The target is a bacterial SET domain-containing protein: MSPSAKTAAPQLYEVRKSPVHGNGVFALHDIRAGERIIEYRGERITWDQATQRAEERGGPVNHTFYFSLADGRVIDGGKRGNDARWINHACEPNCQAFEDDGKVYIHAMRDIAAGEELNYNYALIYDERHTPALKRLFECRCGTPACSGTMLAPKRRARKKADVASV

The starting binder is a nanobody: QVQLVESGGGVVQPGRSLRLSCAASGFTFGDGTMGWYRQAPGKQRELVARINLGDGSINYADSVKGRFTISRDNSKNTMYLQMNSLKPEDTAVYYCAAFVMPGVRILSDYWGQGTQVTVSS

In silico complex, binder last:
């Protein structure tokens, strides 16, 4: 067994202040489409634990580093987490999150140049009506062409109206 | 839009009972938690009872164990708090709240307007 160069591979990203929101994660080197970049690490907890921790910490609950899992558990990225917790949302993202056997991995969706901020779509799907108040609650400043100023995923019914030759 | 509306508060004598209701709209029960919280004058808001919307597990504050029972009726989208053997120290504004993540990252909370419960002679 040797501590091969594979365990000492150069870090592909760094955390720094983001013009989009708070901290962000930025590519240090070119990253190829399909490449696995980072696991979203943290303590795997129940919803009861996630709620209790959010209440006990105080402050805005939307500042947690939670990642929800298909089985109804939550990864708490604030406990033994890594820099993946700083990856911001974008409406036209360059990364995608994959859940595999209770773990979450961030993959490049396309080639990413050094210096680009990493992002993925947080998949905020609300069945209720998207009122102006709800849209402001989930404000988005990603700056991509498809962004409507909110992280809320557009409803498919609204897209059918836009398909009429009105451009 | 999500709304939580409490009802059932009032003025009662010690030892009596009240039942609070929390009608939820724009929100269907799923993964997350719902609960009852209370705030007495000059005190911090505190948990009274919480129910996990996925597995149904329940957590009570020590001060209400054995006296209060939380329950829900999914067909009516309504949560209840049965409050028995009420004491003057139960006097507070009672809030219904829900904690959910509609996507993969952002925890959201929703709160009702509150309903006053007063226990006095």
């Amino acid at each position: 067994m040797s501590p091969s160069a594979k365990t000492a591979a150069p870090q592909l990203y760094e955390v720094r202040k983001s013009p989009v929101h708070g901290n962000g994660v930025f590519a240090l080197h070119d990253i190829r489409a399909g490449e696995r970049i980072i696991e979203y690490r943290g303590e795997r907890i129940t919803w009861d634990q996630a709620t209790q921790r959010a209440e006990e910490r105080g402050g805005p609950v939307n500042h947690t580093f939670y990642f929800s899992l298909a089985d109804g558990r939550v990864i708490d990225g604030g406990k033994r987490g890594n820099d993946a917790r700083w990856i911001n949302h974008a409406c036209e993202p360059n990364c995608q999150a994959f859940e595999d056997d209770g773990k979450v991995y961030i993959h490049a969706m396309r080639d990413i140049a050094a210096g680009e901020e990493l992002n993925y779509n947080y998949a905020l799907i609300y069945d209720e009506r998207h009122t102006p108040a709800l849209k402001r609650l989930f404000e988005c400043r990603c700056g991509t062409p498809a962004c409507s100023g909110t992280m809320l995923a557009p409803k498919r019914r609204a897209r059918k109206k836009a398909d009429v030759a009105s451009v | 839009q999500v709304q939580l509306v409490e009802s059932g508060g009032g003025v009662v004598q010690p030892g009596r009972s009240l039942r609070l209701s929390c009608a939820a709209s724009g929100f269907t029960f799923g993964d997350g938690t719902m609960g009852w919280y209370r705030q007495a004058p000059g005190k911090q808001r505190e948990l009274v009872a919480r129910i996990n919307l996925g597995d149904g597990s329940i957590n009570y504050a020590d001060s209400v164990k054995g006296r209060f029972t939380i329950s829900r009726d999914n067909s009516k989208n309504t949560m209840y708090l049965q409050m028995n053997s009420l004491k003057p120290e139960d006097t507070a504004v009672y809030y219904c709240a829900a904690f959910v993540m509609p996507g993969v990252r952002i925890l959201s909370d929703y709160w009702g307007q509150g309903t006053q419960v007063t226990v006095s002679s």

The nanobody's CDR3 loop lies along target strand Tyr66–Ser68 and the loop bearing Tyr120, Tyr122 and Tyr126. Beside them, a target helix presents Trp47, Thr51 and Glu55. Numbering is sequential along each chain and follows no antibody scheme.

All structures and effects here come from comparing computed models, not from measurement. Each variant is judged against its parent, the best design so far.

## Variant 1

Thr33His replaces a hydrogen-bond partner of target Thr51, while Asn52Lys and Ser57Asn alter residues that graze target Asp48. If the binder takes on these changes, its predicted engagement is impaired. No reliable pose emerges, so the cause is unclear.

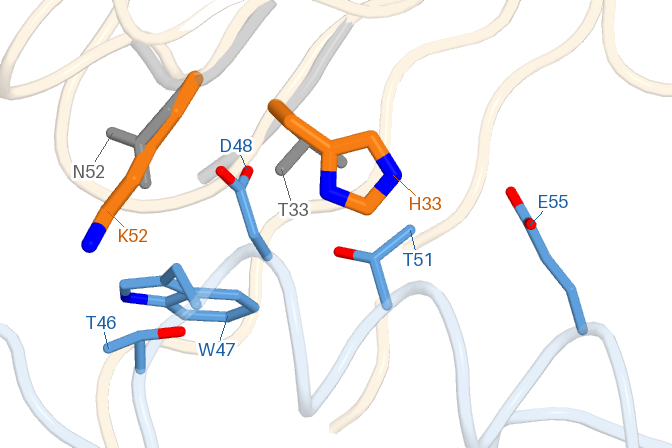
Thr33His and Asn52Lys are laid onto the parent's pose near Trp47, Asp48 and Thr51, with old side chains gray, new ones orange and target residues blue. Only one of the repeated predictions is pictured each time, with dashes for its possible hydrogen bonds; the description keeps to bonds found in a majority of the models.

## Variant 2

Ser57His accompanies Met101Ile and Gly103Ser. Binder Met101 rests against target Trp47 and Tyr66–Ser68, and the Gly103 backbone hydrogen-bonds to Ser68. As a result of the changes, predicted affinity is lost. The pose is uncertain, but branched isoleucine or an added serine side chain could crowd the strand.

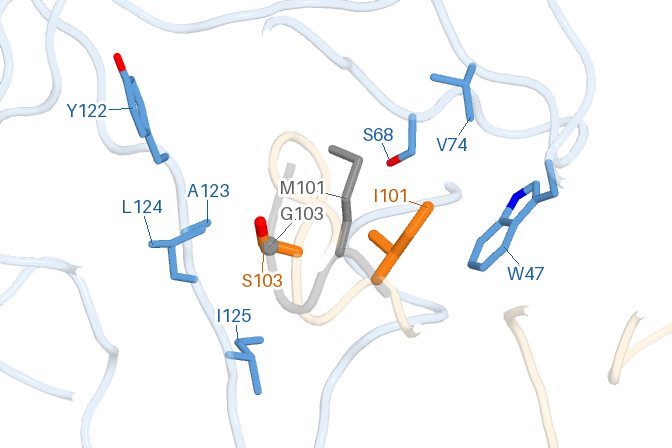
Met101Ile and Gly103Ser appear near target Trp47, Ser68 and Tyr122.

## Variant 3

This variant combines Phe99Tyr, Arg105Ala and Ser108Arg. Binder Phe99 meets the target helix, Ser108 hydrogen-bonds to target Tyr126, and Arg105 sits among target Tyr40, Phe67, Tyr120 and Tyr122. The swaps are expected to leave a weaker binder. The model cannot place it securely, and emptying the aromatic pocket around the arginine is one plausible cause.

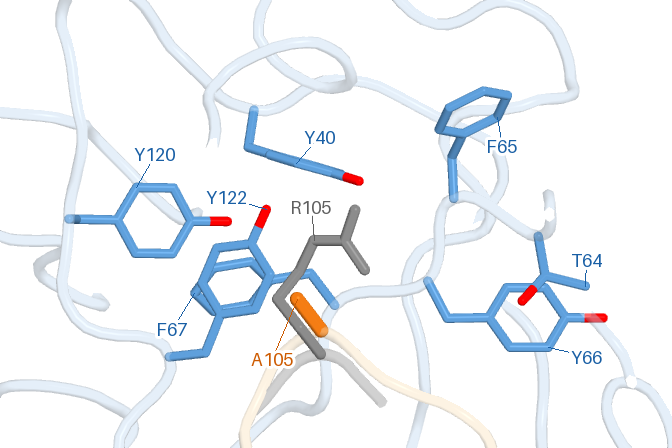
Arg105Ala appears among target Tyr40, Phe67, Tyr120 and Tyr122.

## Variant 4

Leu107Met, Asp109Glu and Tyr110Phe alter the end of CDR3. Leu107 touches target Trp47, Val61 and Tyr66, Asp109 touches Val61, and Tyr110 hydrogen-bonds to target Tyr126. With these changes, computed binding comes out stronger, and all three are carried forward.

Met107 keeps Trp47 and Tyr66 and reaches target Ala50. Glu109 only skims the surface, while Phe110 trades the hydrogen bond for packing against Tyr126. Better nonpolar fit may explain the gain, though no single change can be credited.

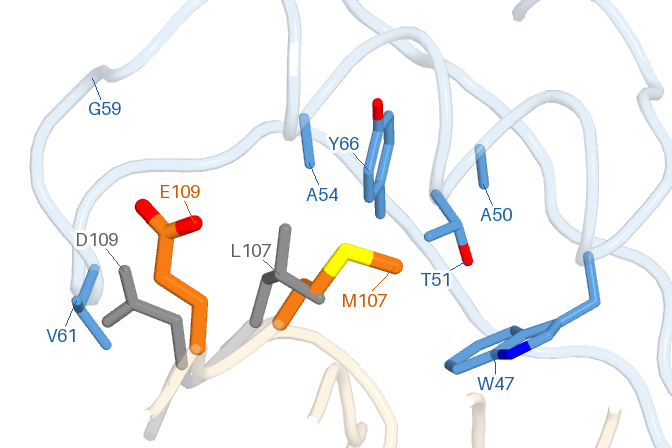
Leu107Met and Asp109Glu appear near target Trp47, Ala50, Val61 and Tyr66.

## Variant 5

Thr28Arg, Arg50Tyr and Gly103Leu come together. Thr28 has no steady partner, Arg50 forms salt bridges with target Asp48 and Glu55, and Gly103 brushes target Ser68 and Tyr122–Leu124. The variant is predicted to bind far more loosely than the parent. Without a dependable pose, lost charge pairing and crowding at position 103 both remain possible.

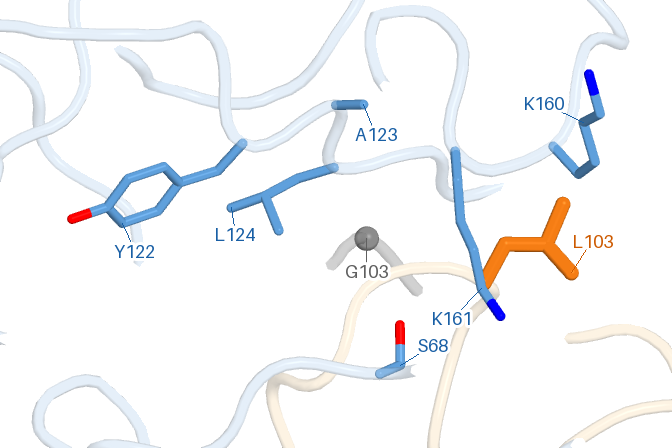
Gly103Leu is laid onto the parent's pose near target Ser68, Tyr122 and Leu124.

## Variant 6

Phe99Val and Val104Thr join Ser108Lys, which alters a lightly engaged position. Phe99 covers target Thr51, Ala54 and Glu55, while Val104 contacts target Phe67 and Tyr122 and pairs its backbone with Ser68 and Tyr122. The computed verdict is strongly detrimental. Placement is unresolved, but removing a ring and putting a hydroxyl into a nonpolar contact could each be costly.

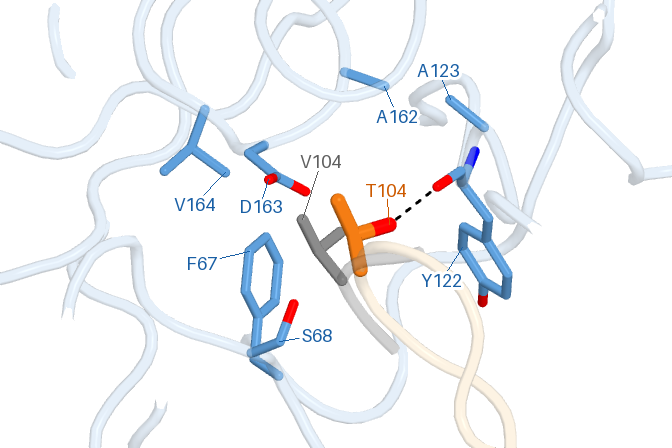
Val104Thr appears beside target Phe67, Ser68 and Tyr122.

## Variant 7

The changes are Gly32Arg, near target Trp47, Phe99Leu, on the helix, and Ile106Pro. Ile106 nestles against target Tyr122, Leu124, Phe138 and Met151. If the binder adopts them, its modelled engagement is greatly impaired. No clear pose results, perhaps because proline distorts CDR3 close to its paired backbone.

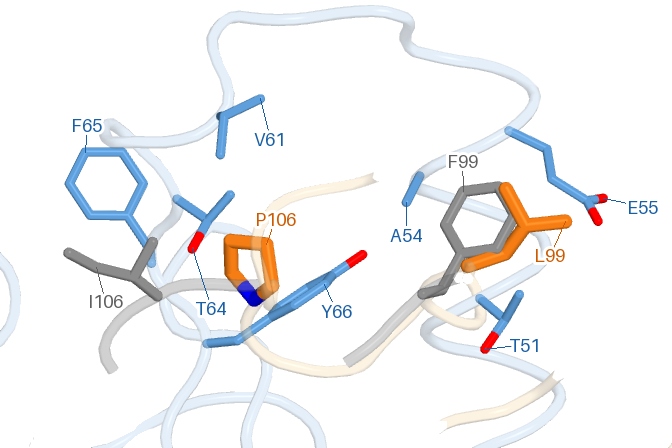
Ile106Pro and Phe99Leu are laid onto the parent's pose near target Thr51, Glu55 and Tyr66.

## Variant 8

Phe99Met alone replaces the ring lying on target Thr51, Ala54 and Glu55. As a result, predicted affinity falls. The new contacts are uncertain, but a flat ring probably covers this helix face better than a flexible chain.

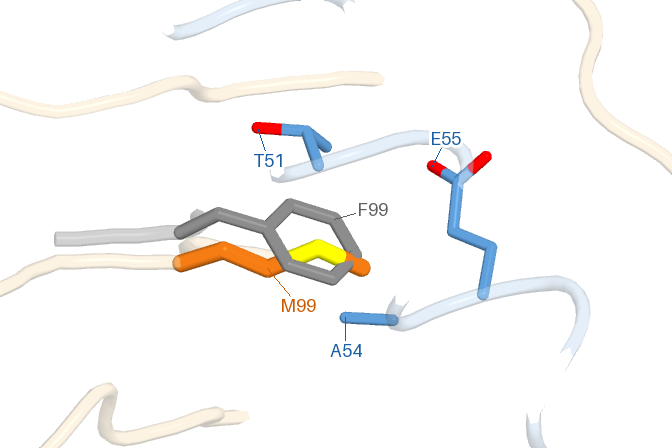
Phe99Met appears beside target Thr51, Ala54 and Glu55.

## Variant 9

Gly103Gln adds a side chain where the binder passes target Ser68 and Tyr122–Leu124. Swapping it in is predicted to leave a much weaker binder. Although no firm pose supports it, a need for glycine's small size or backbone freedom would also fit the serine and leucine variants.

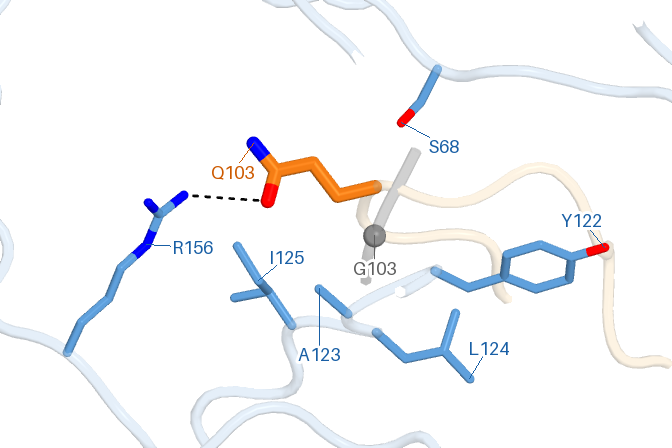
Gly103Gln appears near target Ser68, Tyr122, Ala123 and Leu124.

## Variant 10

Arg105Lys keeps the positive charge. In this parent, the arginine hydrogen-bonds to target Tyr40, Tyr120 and Tyr122 and to the backbone of Thr64 and Tyr66. With lysine, computed binding comes out weaker, and the pose is unsettled. Charge alone seems insufficient, probably because arginine's planar group both packs against rings and donates hydrogen bonds in several directions.

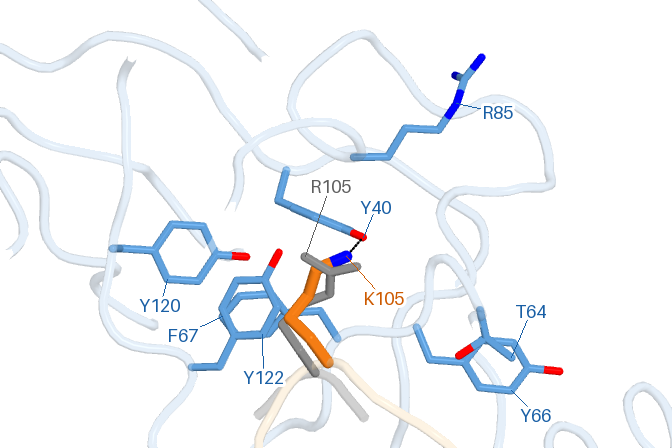
Arg105Lys appears among target Tyr40, Tyr66, Tyr120 and Tyr122.

## Variant 11

Met107Phe changes the residue touching target Trp47, Ala50 and Tyr66. The variant is predicted to bind far more tightly and becomes the parent.

Phe107 retains Trp47 and Tyr66 and meets target Ala54 and Thr64 in place of Ala50. Its rigid ring likely fills the space between helix and strand more fully. The gain belongs to this change alone, and it comes even though binder Phe99 loses contact with target Glu55.

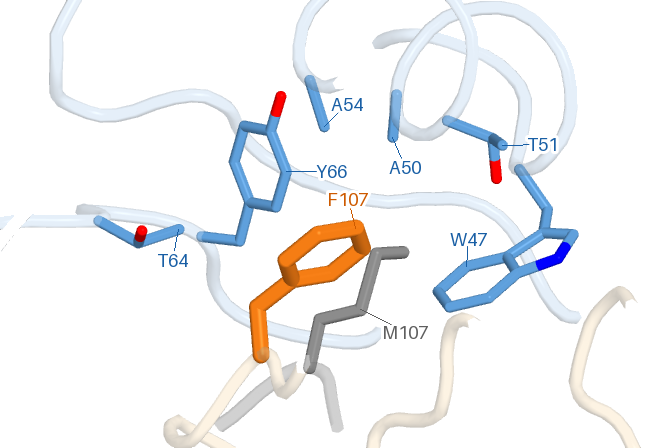
Met107Phe appears among target Trp47, Ala54, Thr64 and Tyr66.

## Variant 12

Arg50Lys, Pro102Trp and Ile106Glu come together. Arg50 pairs with target Glu55, Pro102 touches target Tyr126, and Ile106 lies on target Tyr122, Leu124, Phe138 and Met151. The computed verdict is beneficial, and all three pass into the parent.

Trp102 spreads across target Leu124, Tyr126, Leu134 and Phe138, and Lys50 pairs with target Asp48. Glu106 keeps isoleucine's partners despite its charge. The broader hydrophobic coverage by tryptophan is an attractive explanation, but it is not isolated.

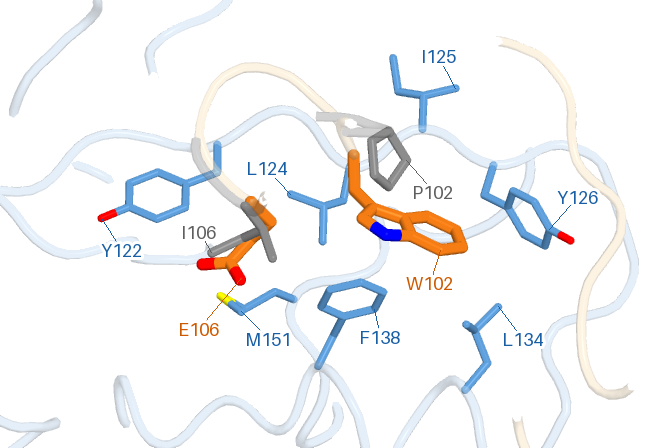
Ile106Glu and Pro102Trp appear near target Leu124, Tyr126, Phe138 and Met151.

## Variant 13

Val104Thr, Glu106Ile and Phe107Leu alter residues whose target partners include Phe67, Met151 and Trp47, respectively. These swaps are expected to leave a much weaker binder. No trustworthy pose is available, but losing the ring at 107 and adding polarity at 104 are both plausible causes.

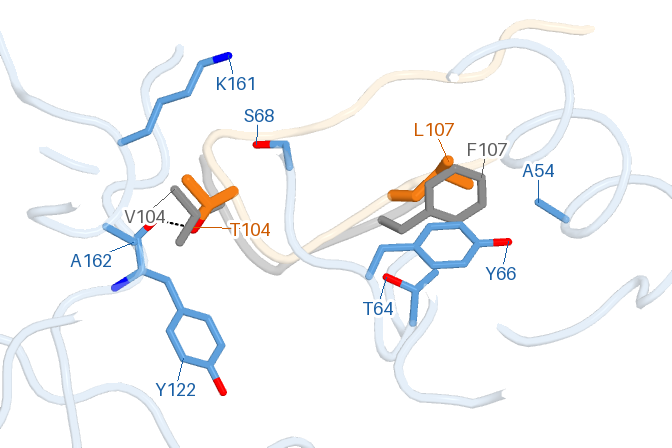
Phe107Leu and Val104Thr appear near target Ala54, Tyr66, Ser68 and Tyr122.

## Variant 14

Gly26Ala and Phe27Ile accompany Arg105His in the aromatic pocket. The Gly26 backbone bonds to target Thr131, and Phe27 grazes target Tyr126 and Leu134. With these changes, modelled binding comes out weaker.

Ala26 keeps the backbone bond, and Ile27 rests on Leu134. His105 preserves the ring contacts and the bonds to target Tyr40 and Tyr120, but lacks those to the backbone of target Tyr66 and Arg85. Its shorter reach may contribute, as may a lost salt bridge between binder Arg45 and target Glu55.

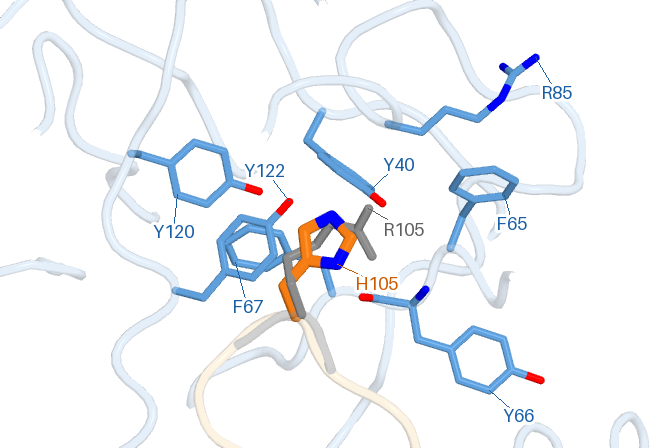
Arg105His appears among target Tyr40, Tyr66, Arg85 and Tyr120.

## Variant 15

Thr28His changes a residue that now touches target Glu128 and bonds through its backbone to target Tyr126. Predicted binding is on par with the parent, which is retained. Histidine makes the same contacts, suggesting that side-chain identity matters little here.

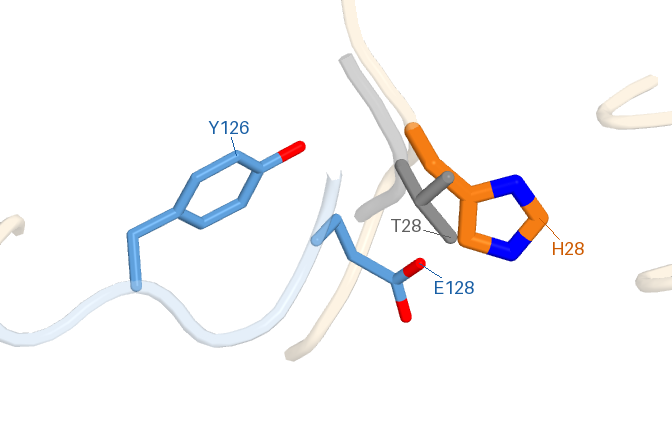
Thr28His appears beside target Tyr126 and Glu128.

## Variant 16

Asn52Asp and Val100Asp alter residues at the edge of target Trp47, while Trp102Glu replaces the ring covering the target's Leu124–Phe138 patch. The computed verdict is strongly detrimental. The pose is undetermined, but burying carboxylates against nonpolar surfaces would probably be costly.

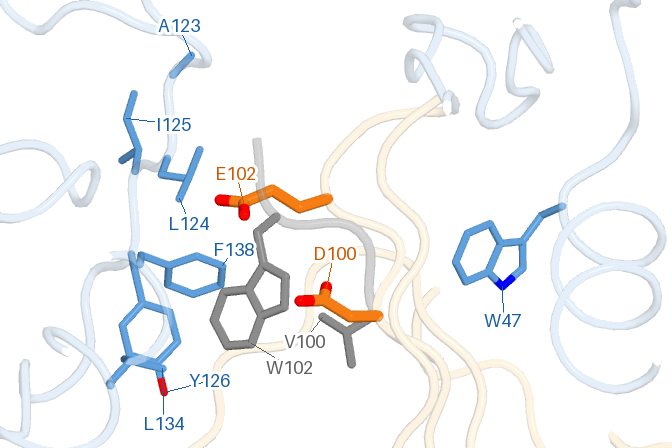
Trp102Glu and Val100Asp are laid onto the parent's pose near target Trp47, Leu124 and Phe138.

## Variant 17

Trp102Pro, Glu106Ile and Phe107Leu restore starting residues. Trp102 and Glu106 share target Leu124 and Phe138, and Phe107 bridges helix and strand. If the binder takes on these changes, its predicted engagement is greatly impaired.

Pro102 reaches only target Tyr126, and Leu107 exchanges target Ala54 and Thr64 for Ala50. Ile106 keeps glutamate's partners and adds target Asn62, so the loss of the two aromatic side chains is the likelier cause.

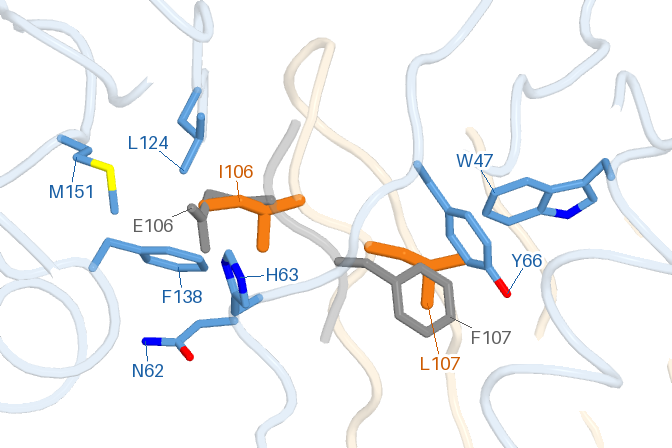
Glu106Ile and Phe107Leu appear near target Trp47, Asn62, Tyr66 and Phe138.

## Variant 18

Asn52Val, Phe99Val and Arg105Phe affect a glancing contact with target Trp47, the ring on the helix and the arginine in the pocket. As a result, much predicted affinity is lost. No convincing pose forms, though the outcome agrees with the single changes at 99 and 105, and phenylalanine cannot supply arginine's side-chain hydrogen bonds.

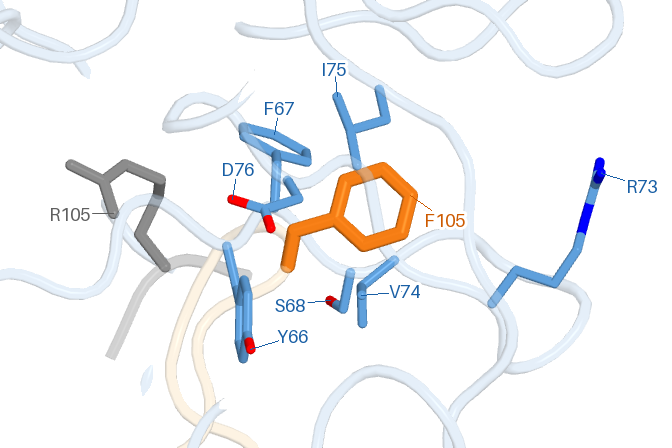
Arg105Phe is laid onto the parent's pose near target Tyr66, Phe67 and Ser68.

## What the target wants

The best design is variant 12, predicted to bind far better than the start, with a confidently modelled interface. It carries Arg50Lys, Pro102Trp, Ile106Glu, Leu107Phe, Asp109Glu and Tyr110Phe: QVQLVESGGGVVQPGRSLRLSCAASGFTFGDGTMGWYRQAPGKQRELVAKINLGDGSINYADSVKGRFTISRDNSKNTMYLQMNSLKPEDTAVYYCAAFVMWGVREFSEFWGQGTQVTVSS

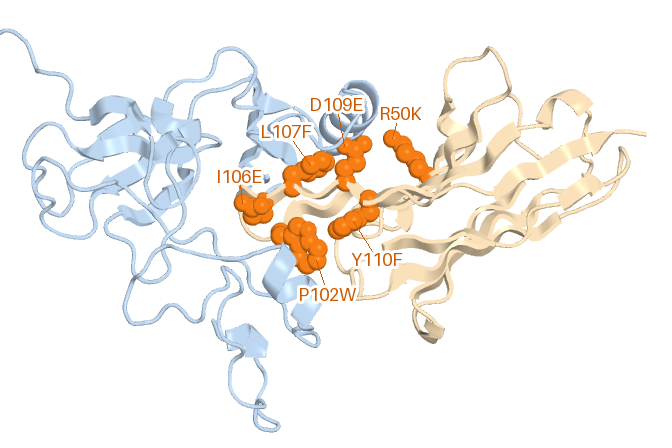
The final complex shows the target in pale blue and the binder in pale orange, with side chains that differ from the start as orange spheres.

The predictions favor an interface carried by CDR3. Single changes support phenylalanine at 99 on the target helix, glycine at 103 beside the strand, arginine at 105 in the tyrosine-rich pocket, and phenylalanine at 107 against target Trp47 and Tyr66. Grouped changes suggest, less firmly, methionine at 101, tryptophan at 102 on the hydrophobic patch, and valine at 104 where the backbones pair. Position 106 accommodates isoleucine or glutamate, and position 28 threonine or histidine.

The predictions disfavor adding a side chain at 103, replacing the arginine at 105 even with another cation, and giving up the rings at 99 or 107. More tentatively, they also disfavor acidic residues at 100 and 102 and proline at 106.